# Substitutions in a nanobody against a TetR family regulator

The target is a TetR family transcriptional regulator: MPDVKHFDPSAVIGAVTQLLWQRGWADTGIADIVDTTGISRSSLYATFGSKQDLCLAALHRYLAEHAAPAFAALENGGRGLPTIAEFFGGLITARCTGPRARWGCLATNLQTNGTPRDEAFRDVLTEHHRRVRDALRTALGSANGLGQLRPDLDLDTAAEHLVLVAQGVNLRSRAGADASTLRSAVAAALNALRRPGDTTDTWPR

The starting nanobody, numbered sequentially and not by an antibody scheme, is: QLQLVESGGGLVQAGGSMRLSCAASRNFGPPEMGWHRQAPGKQRELVAKILFLITDYADSVKGRFTISRDNTKNTVYLQMNSLKVEDTAVYYCAAYIEAFNRQYWGQGTQVTVSS

A model of the two together, with the target as the first chain:
């Protein structure tokens, strides 16, 4: 077999992202990475240092490609509850359809299927969840300014609740829950925040 | 938030050595970190960067400067040897955190090389 001495680290990170996302940390060994990439164990270690650092890079890639655009949409949407509904609708579609259906969220999977004892993983995941909460809090602030929300709602608590709902979508989709069930659950959560008499559409399409 | 705190820098004679340090307030793993510099009247330029075990250097500093990282202290270093007057600049620490699509900068530290 030809020795692969020169390779694109970015492409390796992309391949590892898919493998980790599908299988989880515990079920992804260095041998699996070798088999998937065709890059020798020694070459992988010479470039990345460790399986932990390579998988951390995969988490970074995942968050950059899949989380950051969703946060921007929440923060900049400006329509309050409809913007939040669209965030959840997009999430459910991503988790329940297409080639990565039932893969869940890599960040959530790492938290539930064994996380490396590396402080960097913990710090990235903590910061990621802070960013999710802050993006939802911003969208809730817009909803409040538009008169869409119950008058006595604690927006920080509501944002935390919606983070829990998003994590539930990630976990339940990986376990096989269908999209219609998840949409109904999200719709119920959003309707609970809505001002009585408000007719704003909160269905997560 | 990520804060970068630089130290080192100051006045040194040509041919001398100096080490710059940059401590990161958070550990997000081995982010792409590096040093840039800006001399008066010139554009800021990359000096050195490190990602994982991969280092890269500007041609003007190859063989004289070495970038390294101590992950236990979340600190990146720039060892500058055989300094020349043209190395005089403000040196800035930089970090790019891919997960957040965000570049962070230190405040800069002056390096002055006298003849």
């Amino acid at each position: 077999m030809p020795d692969v001495k020169h390779f694109d680290p970015s492409a390796v990170i992309g391949a590892v992202t898919q493998l980790l996302w599908q299988r989880g940390w515990a079920d992804t060994g260095i041998a699996d990475i070798v088999d998937t990439t065709g890059i020798s164990r020694s070459s992988l270690y010479a470039t990345f240092g460790s399986k932990q650092d390579l998988c951390l890079a995969a988490l970074h890639r995942y968050l950059a490609e899949h989380a950051a655009p969703a946060f921007a949409a929440l923060e900049n949407g400006g329509r309050g509850l409809p913007t939040i509904a669209e965030f959840f609708g997009g999430l459910i579609t991503a988790r329940c359809t297409g080639p990565r259906a039932r893969w869940g969220c890599l960040a959530t999977n790492l938290q539930t299927n064994g996380t490396p004892r590396d402080e960097a993983f913990r710090d990235v995941l903590t910061e990621h969840h802070r960013r999710v909460r802050d993006a939802l809090r911003t969208a809730l602030g817009s909803a409040n300014g538009l008169g869409q929300l119950r008058p006595d709602l604690d927006l920080d608590t509501a944002a935390e609740h919606l983070v829990l709902v998003a994590q539930g979508v990630n976990l339940r989709s990986r376990a096989g829950a269908d999209a219609s069930t998840l949409r109904s659950a999200v719709a119920a959560a959003l309707n609970a925040l809505r001002r009585p008499g408000d007719t704003t559409d909160t269905w997560p399409r | 938030q990520l804060q970068l705190v630089e130290s080192g820098g100051g006045l040194v004679q040509a041919g001398g050595s100096m080490r710059l340090s940059c401590a990161a307030s958070r550990n997000f793993g081995p982010p792409e970190m590096g040093w840039h510099r800006q001399a008066p009247g010139k554009q800021r330029e990359l000096v050195a960067k490190i990602l994982f075990l991969i280092t890269d250097y500007a041609d003007s500093v190859k063989g004289r400067f070495t970038i390294s990282r101590d992950n236990t202290k979340n600190t990146v270093y720039l060892q500058m040897n055989s300094l020349k007057v043209e190395d005089t600049a403000v040196y800035y620490c930089a970090a790019y955190i891919e997960a957040f699509n965000r570049q962070y900068w230190g405040q800069g530290t002056q390096v002055t090389v006298s003849s």

All structures and outcomes described here are computed predictions, not measured results.

## 1. Tyrosine at position 28

Substituting F to Y at position 28, in CDR1, makes little difference to the calculation, so the starting design remains the baseline, the best design so far. Like phenylalanine, Y28 hydrogen-bonds through its backbone to target H60 and rests against D123 and V124. It loses contact with target E127, and the salt bridge from binder R26 to E127 also goes, with no evident net cost.

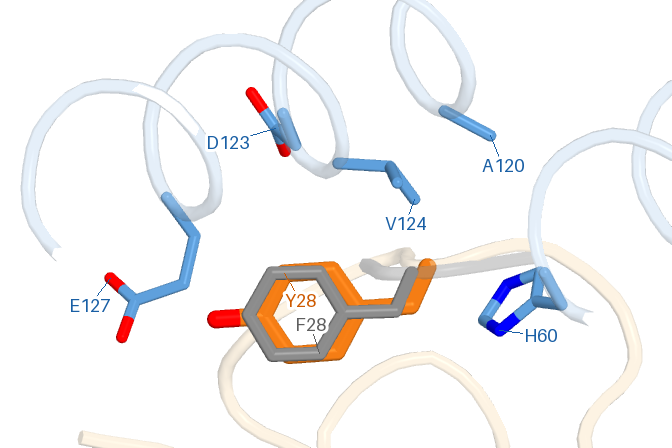
F to Y at position 28 near target H60, D123, V124 and E127, with the old side chain gray, the new one orange and target residues blue. Dashes in these pictures mark polar contacts in a single prediction; the text goes by what most predictions agree on, which may be fewer bonds.

## 2. Glutamine at position 28, arginine at position 30

This variant combines F to Q at position 28 with P to R at position 30, and the calculation strongly disfavors it. In the baseline, F28 lies across target D123, V124 and E127, while P30 meets target D53. The variant cannot be placed reliably on the target. Losing the aromatic ring is a plausible cause, but the two substitutions cannot be judged separately.

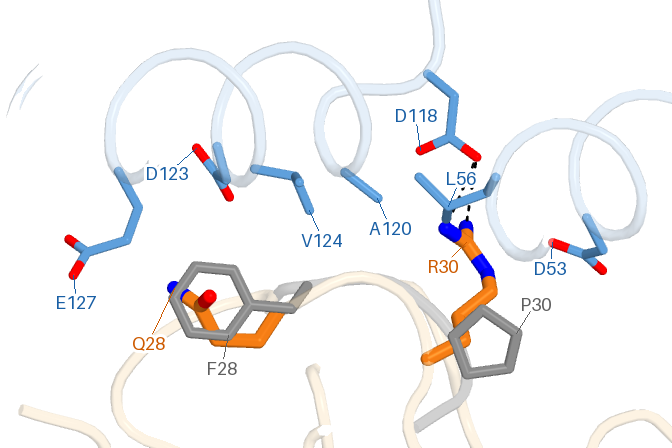
F to Q at position 28 and P to R at position 30, with target D53, L56, D123, V124 and E127.

## 3. Tyrosine at position 30, lysine at position 101

P to Y at position 30, together with N to K at position 101 in CDR3, is disfavored. Where proline simply rests on target D53, Y30 hydrogen-bonds to it and reaches target L56 and A57. Position 101 has no lasting contact before or after.

The nanobody also shifts. Its G29 backbone takes over from F28 in bonding to target H60, and its L51 and F52 meet target P9. Meanwhile, binder R26 loses its salt bridge to target E127, and binder N27 leaves target A120. The new contacts apparently do not make up for the rearrangement.

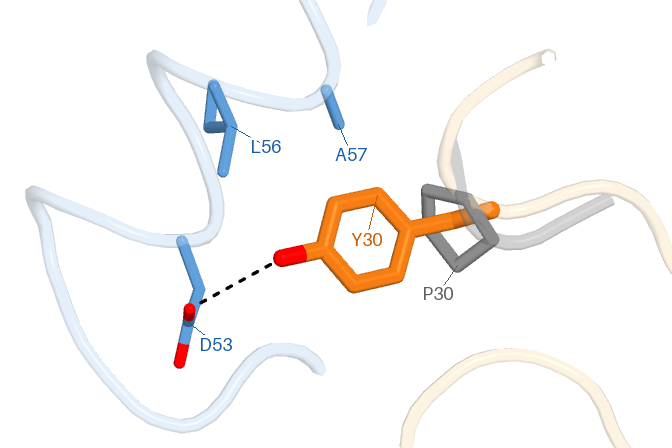
P to Y at position 30 near target D53, L56 and A57, with the old binder laid onto the new pose.

## 4. Aspartate at position 98

The substitution E to D at position 98, in CDR3, is disfavored by the calculation. E98 lies against target H60 and R61 and forms a salt bridge with R61, whereas D98 only grazes those residues and A64. Aspartate keeps the charge but is one methylene shorter, so reach probably matters. Binder R26 also loses its salt bridge to target E127, and binder L53 its contact with target G49.

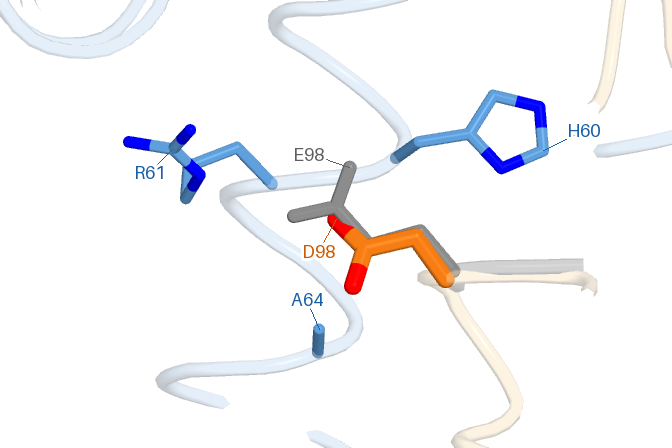
E to D at position 98, with target H60, R61 and A64.

## 5. Valine at position 29, isoleucine at position 101

Pairing G to V at position 29 with N to I at position 101 is strongly disfavored. Baseline G29 just brushes target L56 and A120, and N101 makes no stable contact. The variant has no dependable pose to examine. Valine may crowd the interface or block a loop shape that glycine allows, although the substitution at 101 could also contribute.

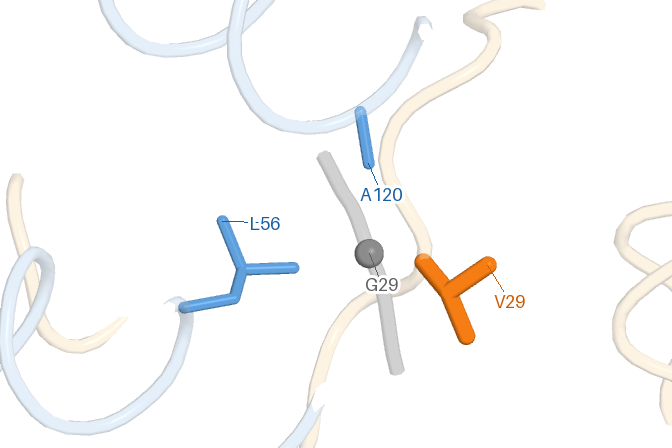
G to V at position 29, with target L56 and A120.

## 6. Lysine at position 30

P to K at position 30 is favored by the calculation and becomes the new baseline. Lysine keeps the contact with target D53 and adds a salt bridge to it, which likely explains the gain. Arginine could in principle pair with D53 too, but variant 2 tests it only alongside the loss of F28. Elsewhere, binder N27 gains a backbone hydrogen bond to target D123, and binder L53 now leans on target T47 instead of G49.

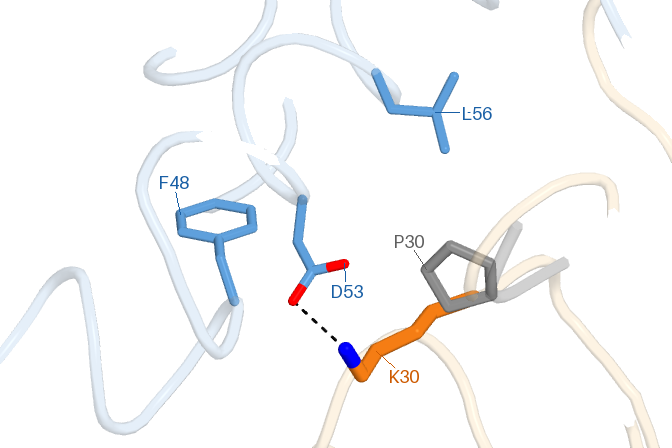
P to K at position 30, with target F48, D53 and L56.

## 7. Tyrosine at position 100

With F to Y at position 100, in CDR3, the variant is disfavored. Both rings sit against target E127 and R131, and the only contact lost is between binder F28 and target D123. The added hydroxyl gains no hydrogen bond and may be costly to take out of water, but the contacts give no clear explanation.

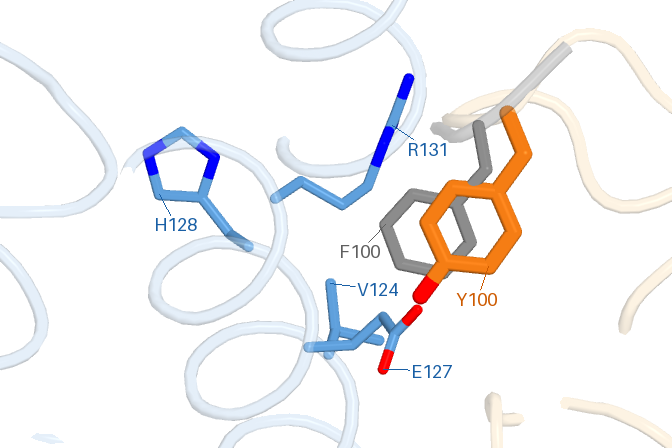
F to Y at position 100, with target V124, E127, H128 and R131.

## 8. Tyrosine at position 28, alongside K30

F to Y at position 28, now made with K30 present, is favored and joins the baseline. As in variant 1, Y28 keeps the backbone hydrogen bond to target H60 and the contacts with D123 and V124, while giving up E127. These contacts do not account for the gain. A substitution that is neutral in one background can still be favored in another.

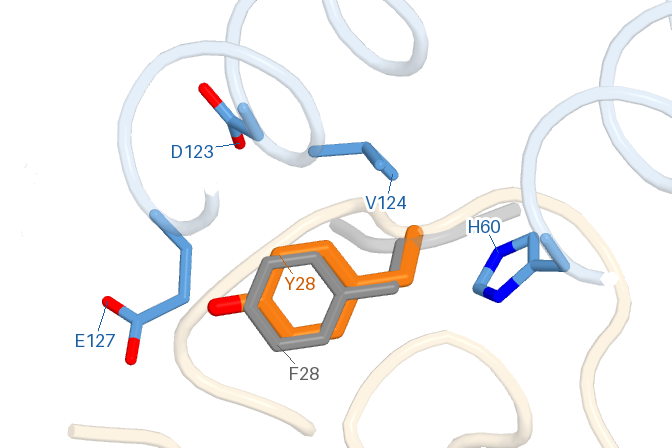
F to Y at position 28, with target H60, D123, V124 and E127.

## 9. Leucine at position 27, aspartate at position 53

Combining N to L at position 27 with L to D at position 53, in CDR2, gives a variant that the calculation disfavors. N27 touches target E119 and A120 and makes a backbone hydrogen bond to D123, but L27 holds none of these. L53 rests on target T47 and hydrogen-bonds to it backbone to backbone, whereas the binder's new D53 hardly reaches it. Binder I54 also moves from target T47 to P9. Both loops lose interactions, so either substitution could be responsible.

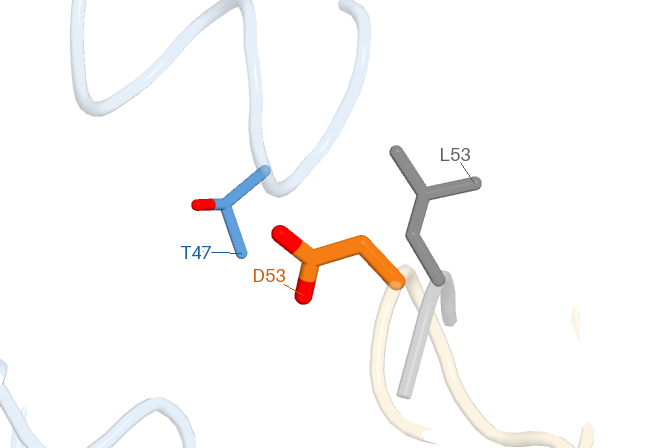
L to D at position 53 beside target T47, with the old binder laid onto the new pose.

## 10. Leucine at position 28, tyrosine at position 30

Y to L at position 28 plus K to Y at position 30 is strongly disfavored. L28 retains the backbone bond to target H60 and the contacts with D123 and V124. Y30 still meets target D53, but a hydrogen bond replaces the salt bridge. Farther away, binder L53 loses its backbone bond to target T47, and binder F100 trades target R131 for H128. The missing charge pair and the missing ring at 28 are both plausible costs, and this variant cannot separate them.

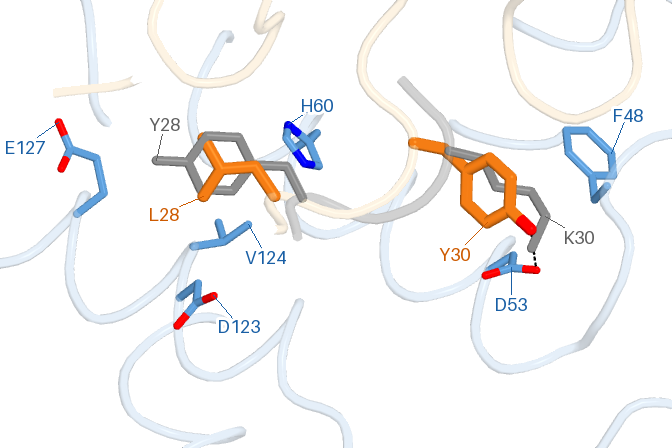
Y to L at position 28 and K to Y at position 30, with target D53, H60, D123 and V124.

## 11. Glutamate at position 52

For F to E at position 52, in CDR2, the calculation strongly disfavors the change. F52 nestles against target I13, F48 and A57, a hydrophobic patch. With glutamate, no trustworthy pose emerges. A carboxylate is expensive to bury among nonpolar side chains, which is a likely reason.

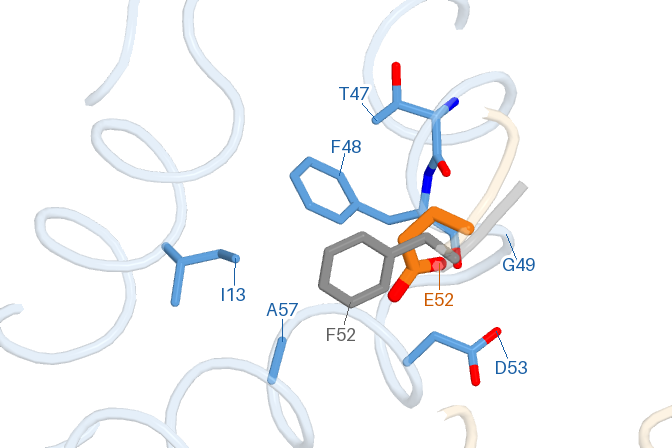
F to E at position 52 near target I13, F48 and A57, with the variant laid onto the earlier design's pose.

## 12. Methionine at position 52

F to M at position 52 is also strongly disfavored. Methionine keeps the contact with target F48 but loses I13 and A57. Since it is nonpolar, charge cannot be the whole explanation at this position. Together, the two variants suggest that the patch needs a broad, rigid hydrophobic side chain to span it.

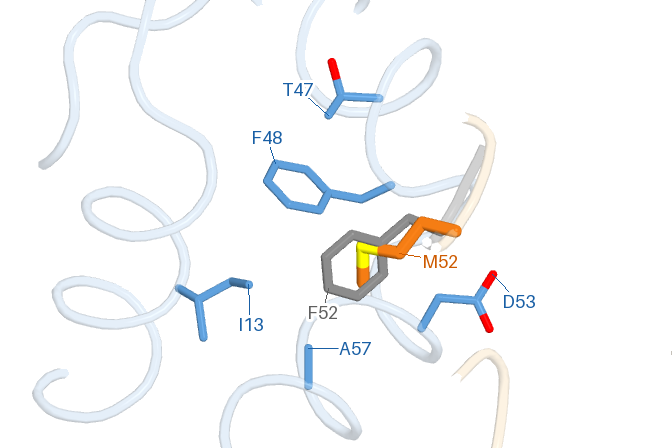
F to M at position 52, with target I13, F48 and A57.

## 13. Valine at position 31, serine at position 102

Making P to V at position 31 and R to S at position 102 together is favored, and both enter the baseline. Neither original residue contacts the target consistently. V31, in CDR1, lightly touches target H60, and S102, in CDR3, skims target R131. Binder F100 also gains contact with target H128. Removing proline may relax CDR1, and removing arginine may ease repulsion from target R131, but neither substitution can be credited alone.

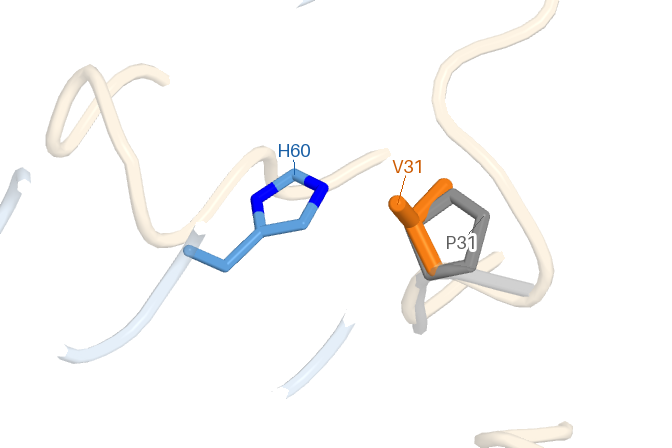
P to V at position 31, with target H60.

## 14. Arginine at position 100

Substituting F to R at position 100 is strongly disfavored by the calculation. In the baseline, F100 fits against target V124, E127, H128 and R131. Arginine exchanges that packing for a salt bridge to target E127 and brings its positive charge close to target R130. Binder Y28 picks up extra contact with target H60, yet the lost packing and nearby like charge seem to outweigh the gains. Taken with variant 7, this suggests a preference for a nonpolar ring, even among charged neighbors.

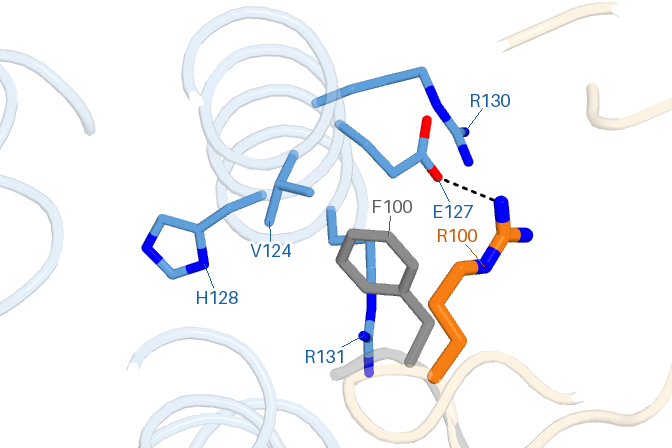
F to R at position 100, with target V124, E127, H128, R130 and R131.

## 15. Phenylalanine at position 28

Y to F at position 28 is neither favored nor disfavored to any clear degree, so the baseline keeps tyrosine. F28 preserves the backbone bond to target H60 and the contacts with D123 and V124, and it regains E127. The hydroxyl appears dispensable in this background.

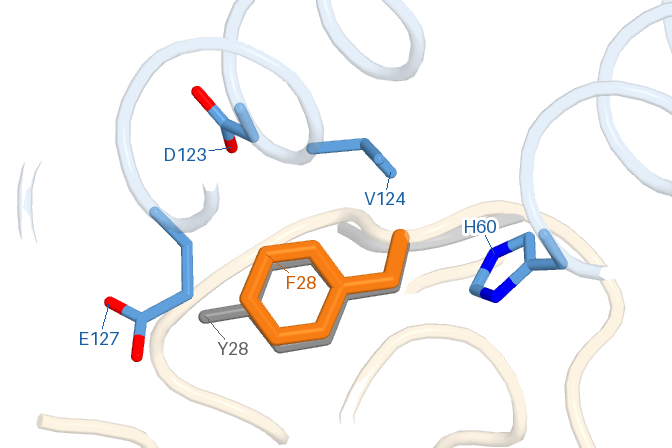
Y to F at position 28, with target H60, D123, V124 and E127.

## 16. Isoleucine at position 28

Y to I at position 28 gives a strongly disfavored variant. Y28 bonds to target H60 and covers D123 and V124, but with isoleucine the nanobody's placement becomes uncertain. A shorter, beta-branched side chain may be unable to replace the flat ring. That reading fits the glutamine and leucine variants too, although each carries a second substitution.

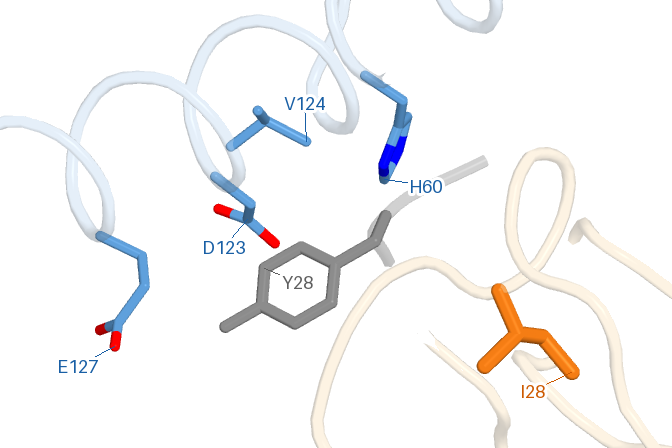
Y to I at position 28 near target H60, D123, V124 and E127, with the variant laid onto the earlier design's pose.

## The final design and the target's preferences

The best design overall is variant 13: QLQLVESGGGLVQAGGSMRLSCAASRNYGKVEMGWHRQAPGKQRELVAKILFLITDYADSVKGRFTISRDNTKNTVYLQMNSLKVEDTAVYYCAAYIEAFNSQYWGQGTQVTVSS

It carries F to Y at position 28, P to K at position 30, P to V at position 31 and R to S at position 102. The calculation strongly favors it over the starting design and predicts its interface with confidence.

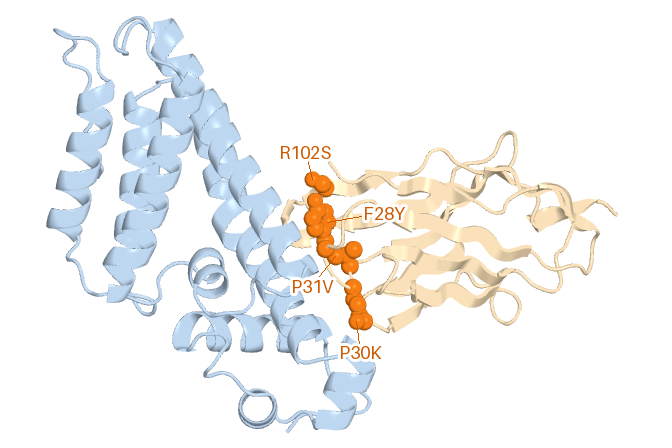
The final complex, with the target pale blue, the binder pale orange and side chains that differ from the start as orange spheres.

The predictions favor an aromatic side chain in each of the binder's CDRs. Position 28 takes tyrosine or phenylalanine against target D123 and V124. Position 52 prefers phenylalanine across target I13, F48 and A57, as does position 100 against target V124, E127, H128 and R131.

Around these rings, the predictions favor charges that can reach their partners: lysine at 30 for target D53, and glutamate at 98 for target R61. Valine at 31 and serine at 102 are favored as a pair. The modelled interface also uses backbone hydrogen bonds from binder N27 to target D123, from binder Y28 and A99 to target H60, and from binder L53 to target T47, along with a hydrogen bond from binder Y104 to target R131.

The calculation argues against replacing any of the three rings with a nonaromatic side chain, adding a hydroxyl at 100 or shortening the acid at 98. Valine at 29, tyrosine at 30, leucine at 27 and aspartate at 53 also call for caution, though each is tested only as part of a disfavored pair.